Computed binding of a nanobody to the ribosomal protein bS20

The target is the bacterial small ribosomal subunit protein bS20, and the binder is a nanobody. Residues are counted in sequence along each chain.

Target sequence: MANTKTAKKQILVSRRNQERNVHFKTMLKTSIKKARTAMAGEDKEAAKAALDAAVKRIYKSATKRLIKKQNASRKVSRLMLAFNRQFGEKAEA

Starting nanobody sequence: QVKLQESGGGLVQPGGSLRLSCASSVPISSLNIMGWYRQAPGKQRELVAGIPLGGGPFYADSVKGRFTISRDDAKNTVFLQMNSLTTEDTAVYYCNAVDYPGDEYYHYWGQGTQVTVSS

Computed backbone of the complex, before any changes:
């Protein structure tokens, strides 16, 4: 018969891991949303800072294996292209 | 400290081709993204192309189909093959690397190489 204390420990560890993963996925989702919201505005410097923060979060999420490397690369390329479409073609005033 | 050095710029006629190179002082396999940006007179610096580690290349809409970014990890070099050039491609082209060591996030830039498309 399996040790009941060991089974309870494994359940607690699994719950803690699930809660941590949800936290990190929420932070990733929030960071991407902040970047896209900032890109819709007019402040290029704020949008660049938000882009950099989102790119950092995406790669950290890939390192933690919360998303696959190919998925991280796709998210990063889409955000960088979105920033470029909003701010890259504007003439300097 | 990552040092990037561009080469291959110059004067070319419309419809012509150039190949830019960017040599890195560190293995490019240790960098998260390598890419090319450009800045024309009176315009802001804009993304041209990127190639993320472990992913496929991506391109700005204005160059898609004409430019190809590639990497040679053994030579620590990233290339930009530019075909069907027009006067609108005239700019200083900058090599860029993005690195994410630990909790830090860095952009590294080369000094730039001039590309001039003119008859």
């Amino acid at each position: 018969m399996a040790n009941t204390k060991t089974a309870k420990k494994q359940i607690l560890v699994s719950r803690r891991n699930q809660e941590r993963n949800v936290h990190f996925k929420t932070m990733l989702k929030t960071s991407i949303k902040k970047a896209r919201t900032a890109m819709a505005g007019e402040d290029k410097e704020a949008a660049k800072a938000a882009l950099d923060a989102a790119v950092k979060r995406i790669y950290k999420s890939a390192t933690k294996r919360l998303i696959k490397k190919q998925n991280a690369s796709r998210k990063v390329s889409r955000l960088m292209l979105a920033f470029n479409r909003q701010f890259g073609e504007k003439a300097e005033a | 400290q990552v040092k990037l050095q561009e080469s291959g710029g110059g004067l070319v006629q419309p419809g012509g081709s150039l190949r830019l190179s960017c040599a890195s002082s560190v293995p490019i396999s240790s960098l998260n993204i390598m890419g090319w940006y450009r800045q024309a007179p009176g315009k802001q610096r804009e993304l041209v192309a990127g190639i993320p580690l472990g992913g496929g290349p991506f391109y700005a809409d204005s160059v898609k189909g004409r430019f190809t970014i590639s990497r040679d990890d053994a030579k620590n070099t990233v290339f930009l093959q530019m075909n069907s050039l027009t006067t609108e491609d005239t700019a200083v082209y900058y090599c860029n690397a993005v690195d994410y060591p630990g909790d830090e996030y860095y952009h590294y830039w080369g000094q730039g190489t001039q590309v001039t498309v003119s008859s």

Both the structures and the outcomes below are computed, not measured, so every statement about binding is a prediction drawn from modelled complexes.

1. Step 1 combines N32L in CDR1, F58V in CDR2 and Y100F in CDR3. Together they are likely a large setback, by prediction, and the working design stays as it was. In that design, the binder's N32 rests against target Y59, F58 fills a nonpolar patch made by S77, M80 and L81, and Y100 lies against K56, Y59 and K60. The model no longer places the triple variant reliably, so its new contacts cannot be read. Valine is smaller than phenylalanine and may fill the patch less well, but the three effects cannot be separated.

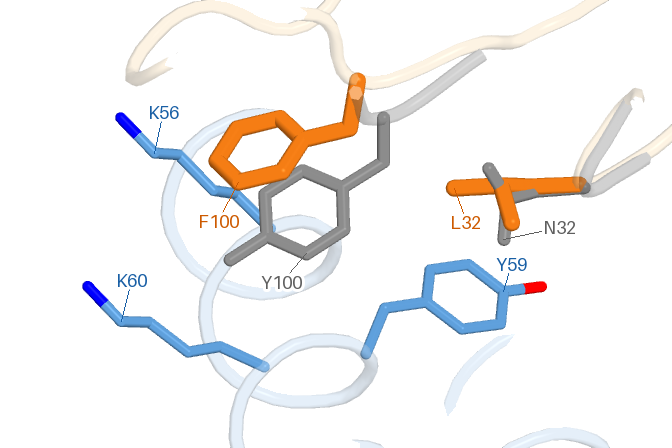
Y100F and N32L laid onto the earlier design's pose, with the old side chains in gray, the new ones in orange and target residues K56, Y59 and K60 in blue. Dashes in these pictures mark polar contacts in a single prediction; only those that persist from model to model count as bonds in the text.

2. Step 2 combines N32D in CDR1, L53T in CDR2 and Y100H in CDR3. In comparison to the working design, the binder carrying them shows a large predicted loss of affinity for the target, and it is not carried forward. Before the change, N32 and Y100 share the surface around target Y59, while L53 has only a marginal contact with S73. The variant has no dependable placement. Histidine is more polar than tyrosine and may suit the Y59 surface less well, though nothing here isolates that replacement from the other two.

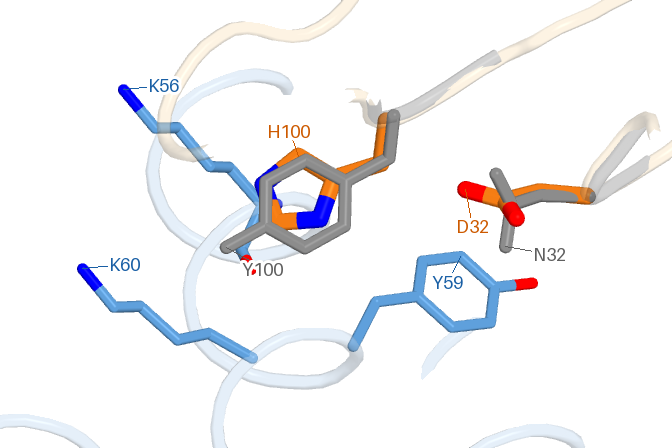
Y100H and N32D laid onto the earlier design's pose, with target residues K56, Y59 and K60.

3. Step 3 makes one replacement, I33D in CDR1. Scoring I33D suggests much poorer predicted binding to the target, and the working design is kept. The binder's I33 sits against the ring of target Y59, a contact between a greasy side chain and an aromatic one. Aspartate is shorter and carries a negative charge. The likely reason for the loss is that this charge is poorly accommodated where a nonpolar side chain had been, and the model gives no trustworthy position for the variant.

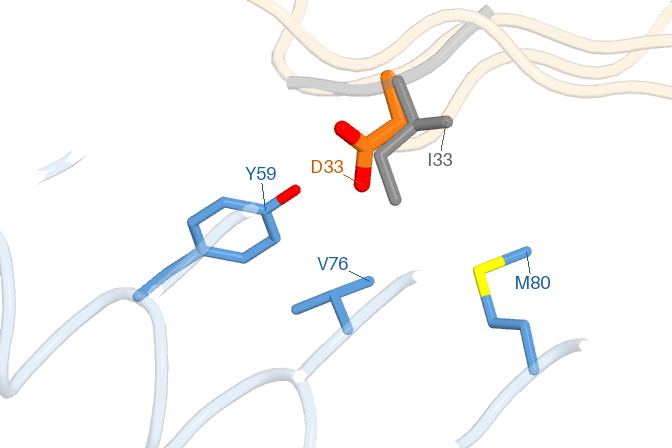
I33D laid onto the earlier design's pose, with target residues Y59, V76 and M80.

4. Step 4 makes one replacement, Y105F in CDR3. The Y105F variant shows essentially unchanged predicted binding, so the working design stays in place. The binder's Y105 hydrogen-bonds to target D52 and touches D52, V55 and K56. Phenylalanine has no hydroxyl, so the hydrogen bond goes, and the contact with K56 goes too, while those with D52 and V55 remain. The even result suggests that the hydrogen bond adds little net benefit here.

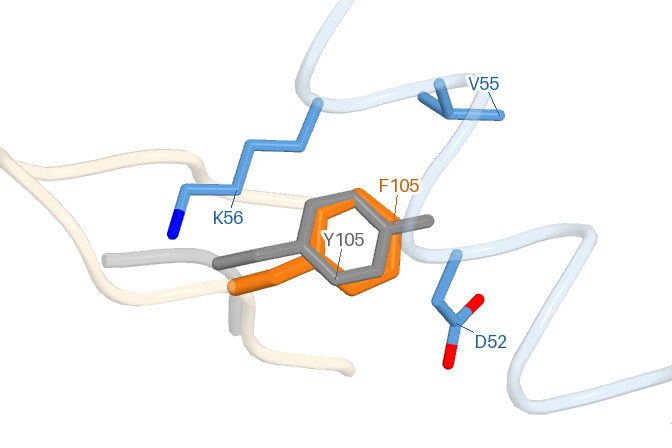
Y105F, with target residues D52, V55 and K56.

5. Step 5 pairs L53V in CDR2 with Y105F in CDR3. The pair is likely a setback, by prediction, and is not adopted. At position 105 the hydrogen bond to target D52 is lost again, but phenylalanine keeps its contacts with D52, V55 and K56. At position 53, valine makes the same slight contact with S73 that leucine made. Because Y105F alone came out even, the loss points towards L53V or the combination, but the listed contacts do not explain it.

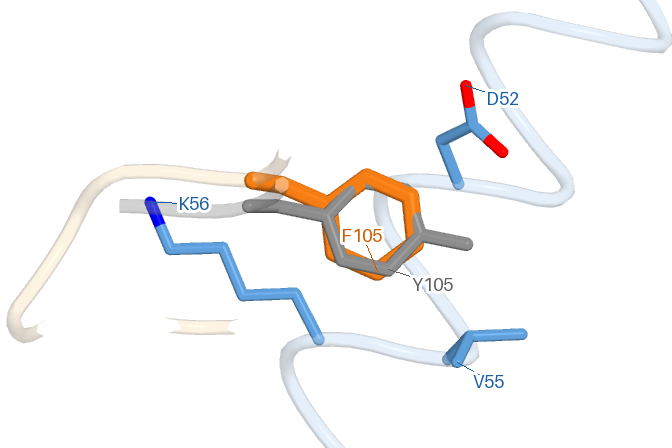
Y105F, with target residues D52, V55 and K56.

6. Step 6 combines F58Y in CDR2 with D103K and Y105N in CDR3. In comparison to the working design, the binder carrying them shows a large predicted loss of affinity for the target, and it is set aside. The binder's D103 forms a salt bridge with target K60, and its backbone hydrogen-bonds to K56. Lysine reverses the charge at 103 and would face target lysines, a plausible source of repulsion. The other two replacements may also contribute, and the variant's placement is too uncertain to show its contacts.

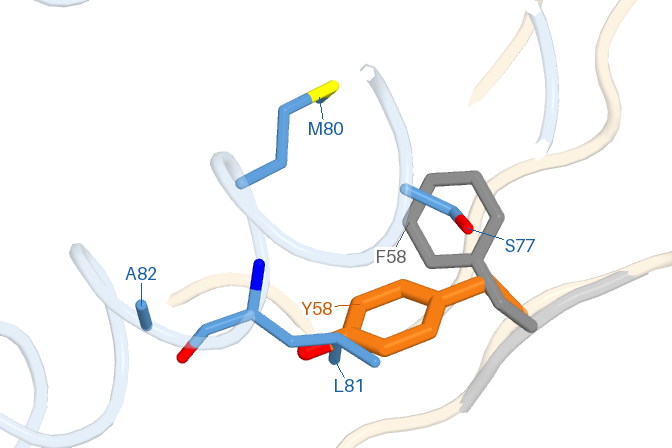
F58Y laid onto the earlier design's pose, with target residues S77, M80, L81 and A82.

7. Step 7 makes one replacement, Y100L in CDR3. Scoring Y100L suggests better predicted binding to the target, and the variant becomes the working design. Tyrosine at 100 touches target K56, Y59 and K60; leucine keeps K56 and Y59 but gives up K60. Elsewhere, the backbone of the binder's N32 gains a hydrogen bond to Y59. A compact nonpolar side chain seems sufficient against K56 and Y59, and the new bond at N32 may account for part of the gain.

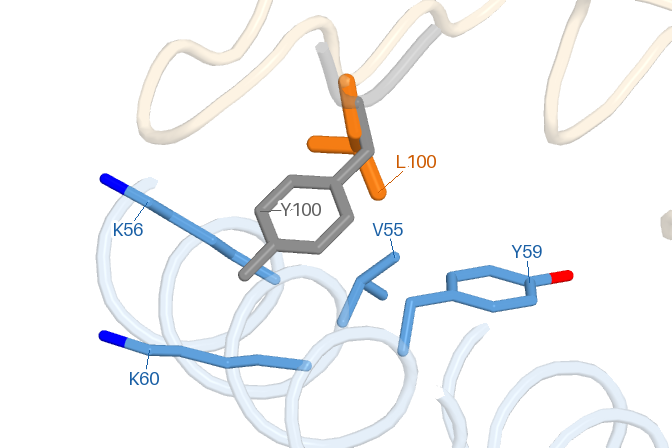
Y100L, with target residues V55, K56, Y59 and K60.

8. Step 8 pairs N32L in CDR1 with Y105V in CDR3. The N32L and Y105V variant shows better predicted binding, and both replacements are carried forward. Leucine at 32 still rests on target Y59 but loses the backbone hydrogen bond. Valine at 105 gives up tyrosine's hydrogen bond to D52 and its contact with V55, yet touches D52 and K56. Around them, the backbone of the binder's L53 gains a hydrogen bond to Y59 and D103 gains contact with K56, while I33 and L100 lose contact with Y59. With gains and losses this mixed, the contacts do not settle which replacement helps.

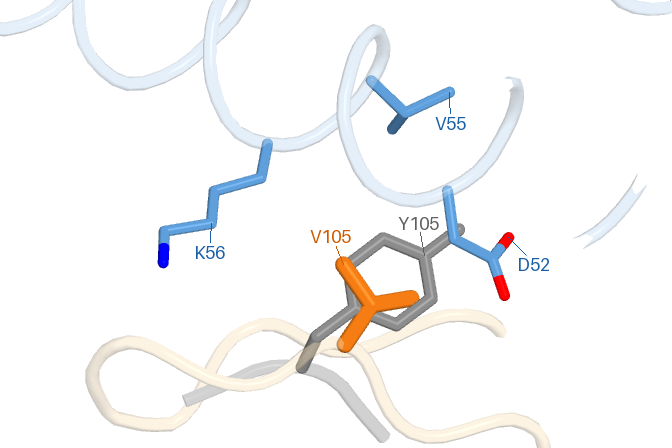
Y105V, with target residues D52, V55 and K56.

9. Step 9 combines L32N in CDR1 with P52Q and L53Y in CDR2. Together they are likely an improvement, by prediction, and all three enter the working design, which returns position 32 to asparagine. N32 keeps the contact with target Y59. Proline at 52 touches only S73; the glutamine side chain hydrogen-bonds to Y59 and to the backbone of S73, and also touches V76. Tyrosine at 53 holds no lasting contact with the target, and the binder's D61 loses its salt bridge with R85. Glutamine's new polar contacts are the likeliest source of the gain, though the step does not isolate them.

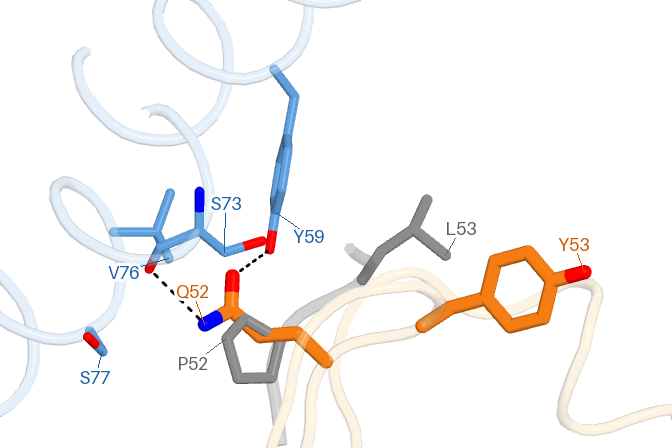
P52Q and L53Y, with target residues Y59, S73, V76 and S77.

10. Step 10 combines Q52P in CDR2 with L100Y and V105Y in CDR3. In comparison to the working design, the binder carrying them shows a large predicted loss of affinity for the target, and it is not kept. Proline loses both of glutamine's hydrogen bonds and its contact with V76. Yet Y100 gains a hydrogen bond to the backbone of K56, Y105 regains one to D52, and the binder's D61 regains its salt bridge with R85. The losses at 52 may matter, but the contacts do not explain so large a drop.

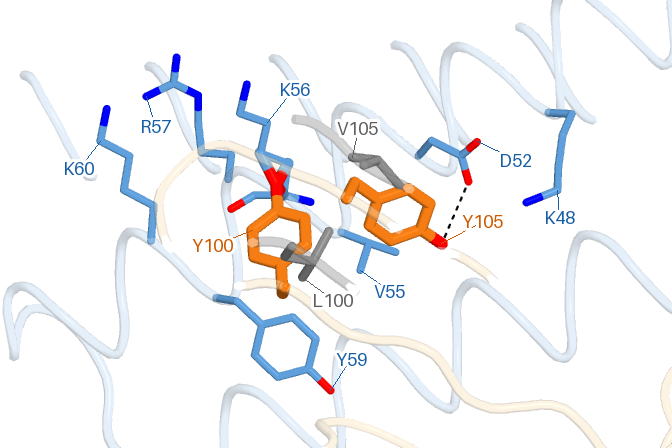
L100Y and V105Y, with target residues K48, D52, V55, K56, R57, Y59 and K60.

11. Step 11 makes one replacement, Q52P in CDR2. Scoring Q52P suggests poorer predicted binding to the target, and glutamine stays. Proline keeps contact with target S73 but loses the hydrogen bonds to Y59 and to the S73 backbone, along with the contact with V76. The D61 salt bridge with R85 returns without making up the difference. With this residue changed alone, the result supports the inference that glutamine's polar side chain is useful here.

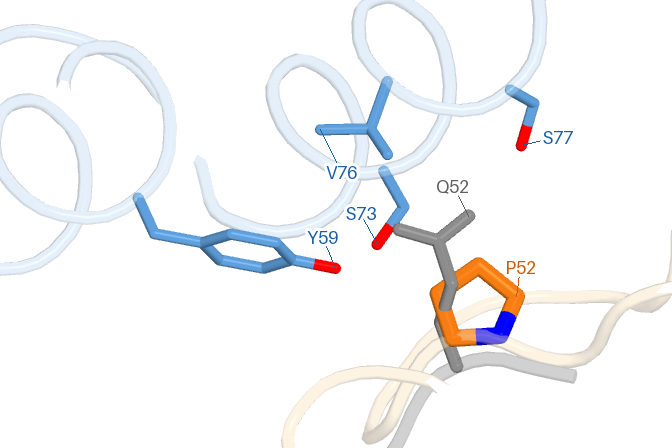
Q52P, with target residues Y59, S73, V76 and S77.

12. Step 12 combines Q52P and F58D in CDR2 with H107F in CDR3. The variant shows much poorer predicted binding, and the working design is unchanged. The binder's F58 lies against target S77, M80 and L81, while H107 hydrogen-bonds to K48 and D52. Aspartate would put a charge into the largely nonpolar patch, and phenylalanine cannot make histidine's side-chain hydrogen bonds. Either could add to the cost of Q52P, but no reliable placement is available to divide the blame.

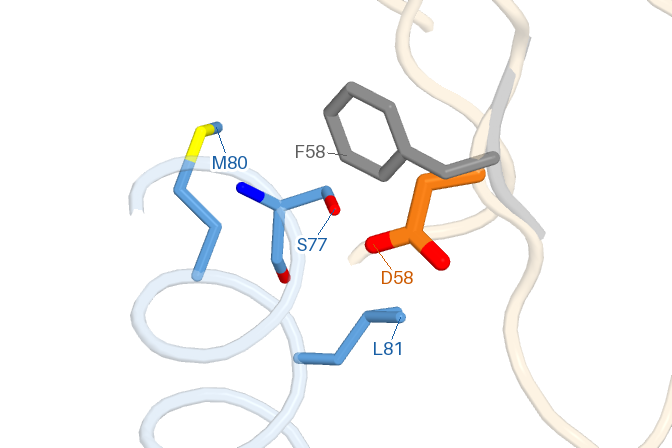
F58D laid onto the earlier design's pose, with target residues S77, M80 and L81.

13. Step 13 makes one replacement, D103I in CDR3. It is likely a large setback, by prediction, and aspartate remains. Isoleucine keeps the backbone hydrogen bond to target K56 but has no charge with which to hold K60, so the salt bridge disappears. As the only listed contact to change, that salt bridge is the likely reason for the loss.

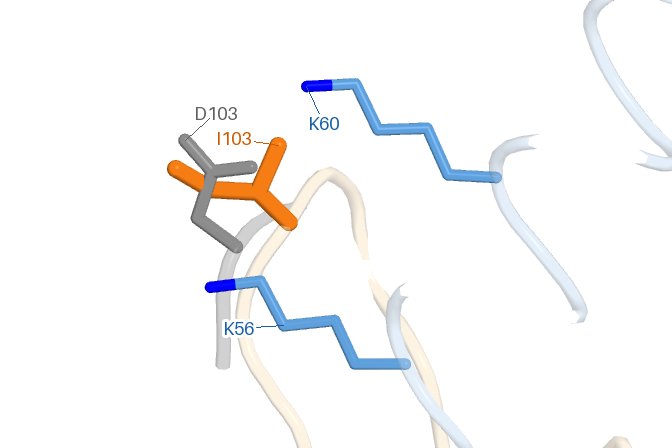
D103I, with target residues K56 and K60.

14. Step 14 combines I33M in CDR1, F58Y in CDR2 and D103S in CDR3. In comparison to the working design, the binder carrying them shows a large predicted loss of affinity for the target, and it goes no further. I33 now touches target Y59 and M80, and F58 covers S77, M80 and L81. Serine at 103 is uncharged and cannot form the salt bridge with K60, which probably contributes. The separate effects of methionine and tyrosine remain unknown, as the model does not settle on a pose.

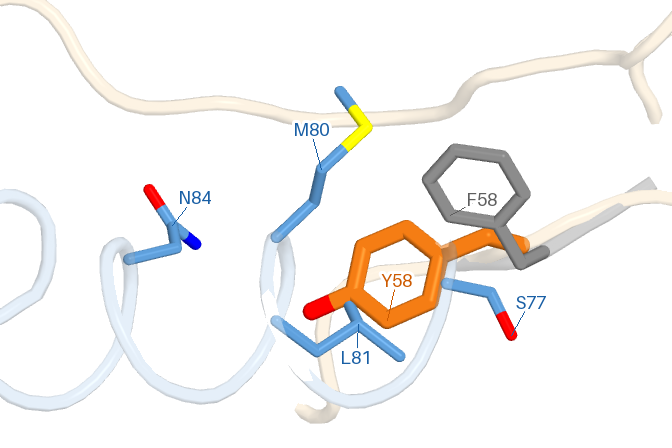
F58Y laid onto the earlier design's pose, with target residues S77, M80, L81 and N84.

15. Step 15 makes one replacement, L100Y in CDR3. Scoring L100Y suggests essentially unchanged predicted binding to the target, so leucine is retained. Tyrosine keeps the contacts with target K56 and Y59 and adds V55, while the binder's D61 regains its salt bridge with R85. These additions bring no clear predicted benefit. In this setting, both leucine and tyrosine appear able to cover the surface.

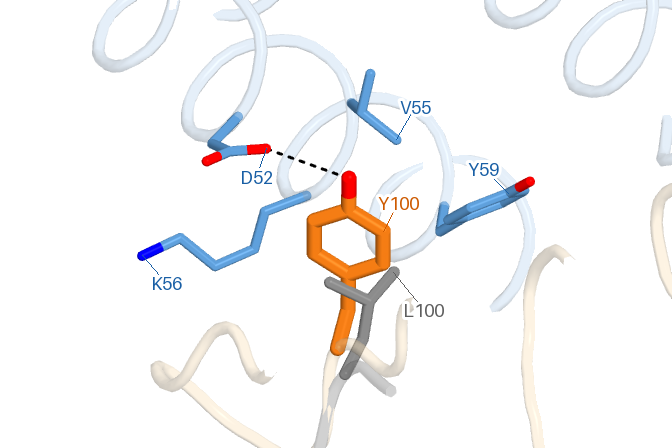
L100Y, with target residues D52, V55, K56 and Y59.

16. Step 16 combines F58Y in CDR2 with D103W and H107Y in CDR3. The variant shows much poorer predicted binding, and the working design stands. Tryptophan at 103 is large and uncharged, so it cannot replace aspartate's salt bridge with target K60, a likely part of the loss. Tyrosine at 58 adds a polar group beside M80 and L81, and H107 gives up its place near K48 and D52. The pose is too uncertain to apportion the effect.

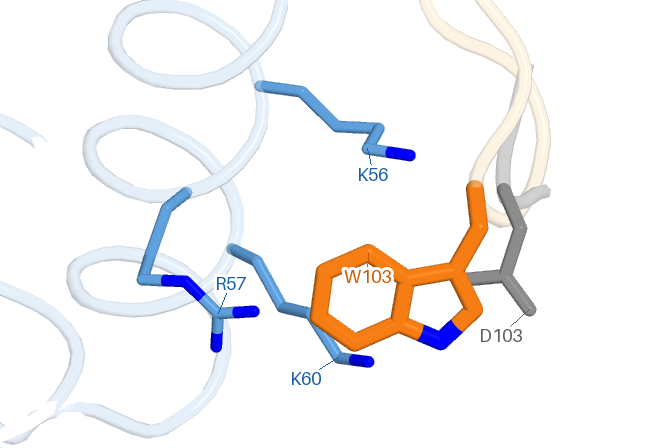
D103W laid onto the earlier design's pose, with target residues K56, R57 and K60.

The overall best is the working design reached in step 9. It differs from the start by P52Q, L53Y, Y100L and Y105V, and its predicted binding is far better than that of the start.

Final nanobody sequence: QVKLQESGGGLVQPGGSLRLSCASSVPISSLNIMGWYRQAPGKQRELVAGIQYGGGPFYADSVKGRFTISRDDAKNTVFLQMNSLTTEDTAVYYCNAVDLPGDEVYHYWGQGTQVTVSS

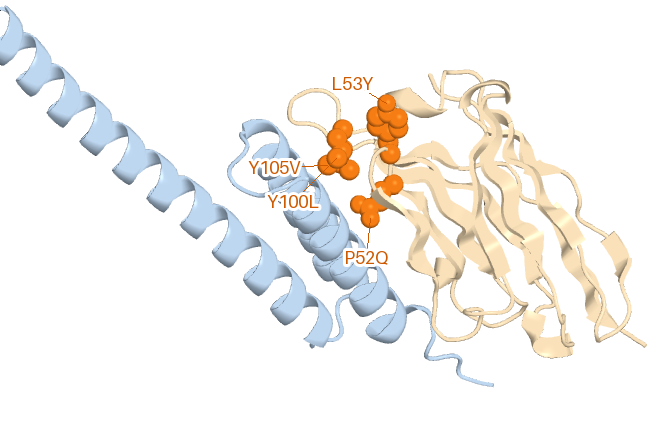
The whole final complex, with the target in pale blue, the binder in pale orange and the side chains that differ from the start as orange spheres.

The predictions favor a binder that matches both the nonpolar and the charged parts of this helical surface. The clearest single requirement is a negative charge at binder position 103, facing target K60: D103I alone is predicted to be very costly, and lysine, serine and tryptophan all appear in losing combinations. Position 33 favors a nonpolar side chain against Y59 and M80, and a charge there should be avoided. At position 52, glutamine is favored over proline, with hydrogen bonds to Y59 and the S73 backbone.

Position 100 accepts leucine or tyrosine in the final setting, although leucine was better in the starting one. Position 105 needs no hydrogen bond to D52: phenylalanine matches tyrosine there, and valine belongs to the best design, though its own effect was never isolated. Keeping phenylalanine at 58, over S77, M80 and L81, and histidine at 107, near K48 and D52, is the cautious choice, since every combination that changed either one lost heavily; neither was tested alone. Positions 32 and 53 remain open, because their replacements came only alongside others. Finally, more contacts do not guarantee better predicted binding: the salt bridge between binder D61 and target R85 returned in variants that were worse or merely even.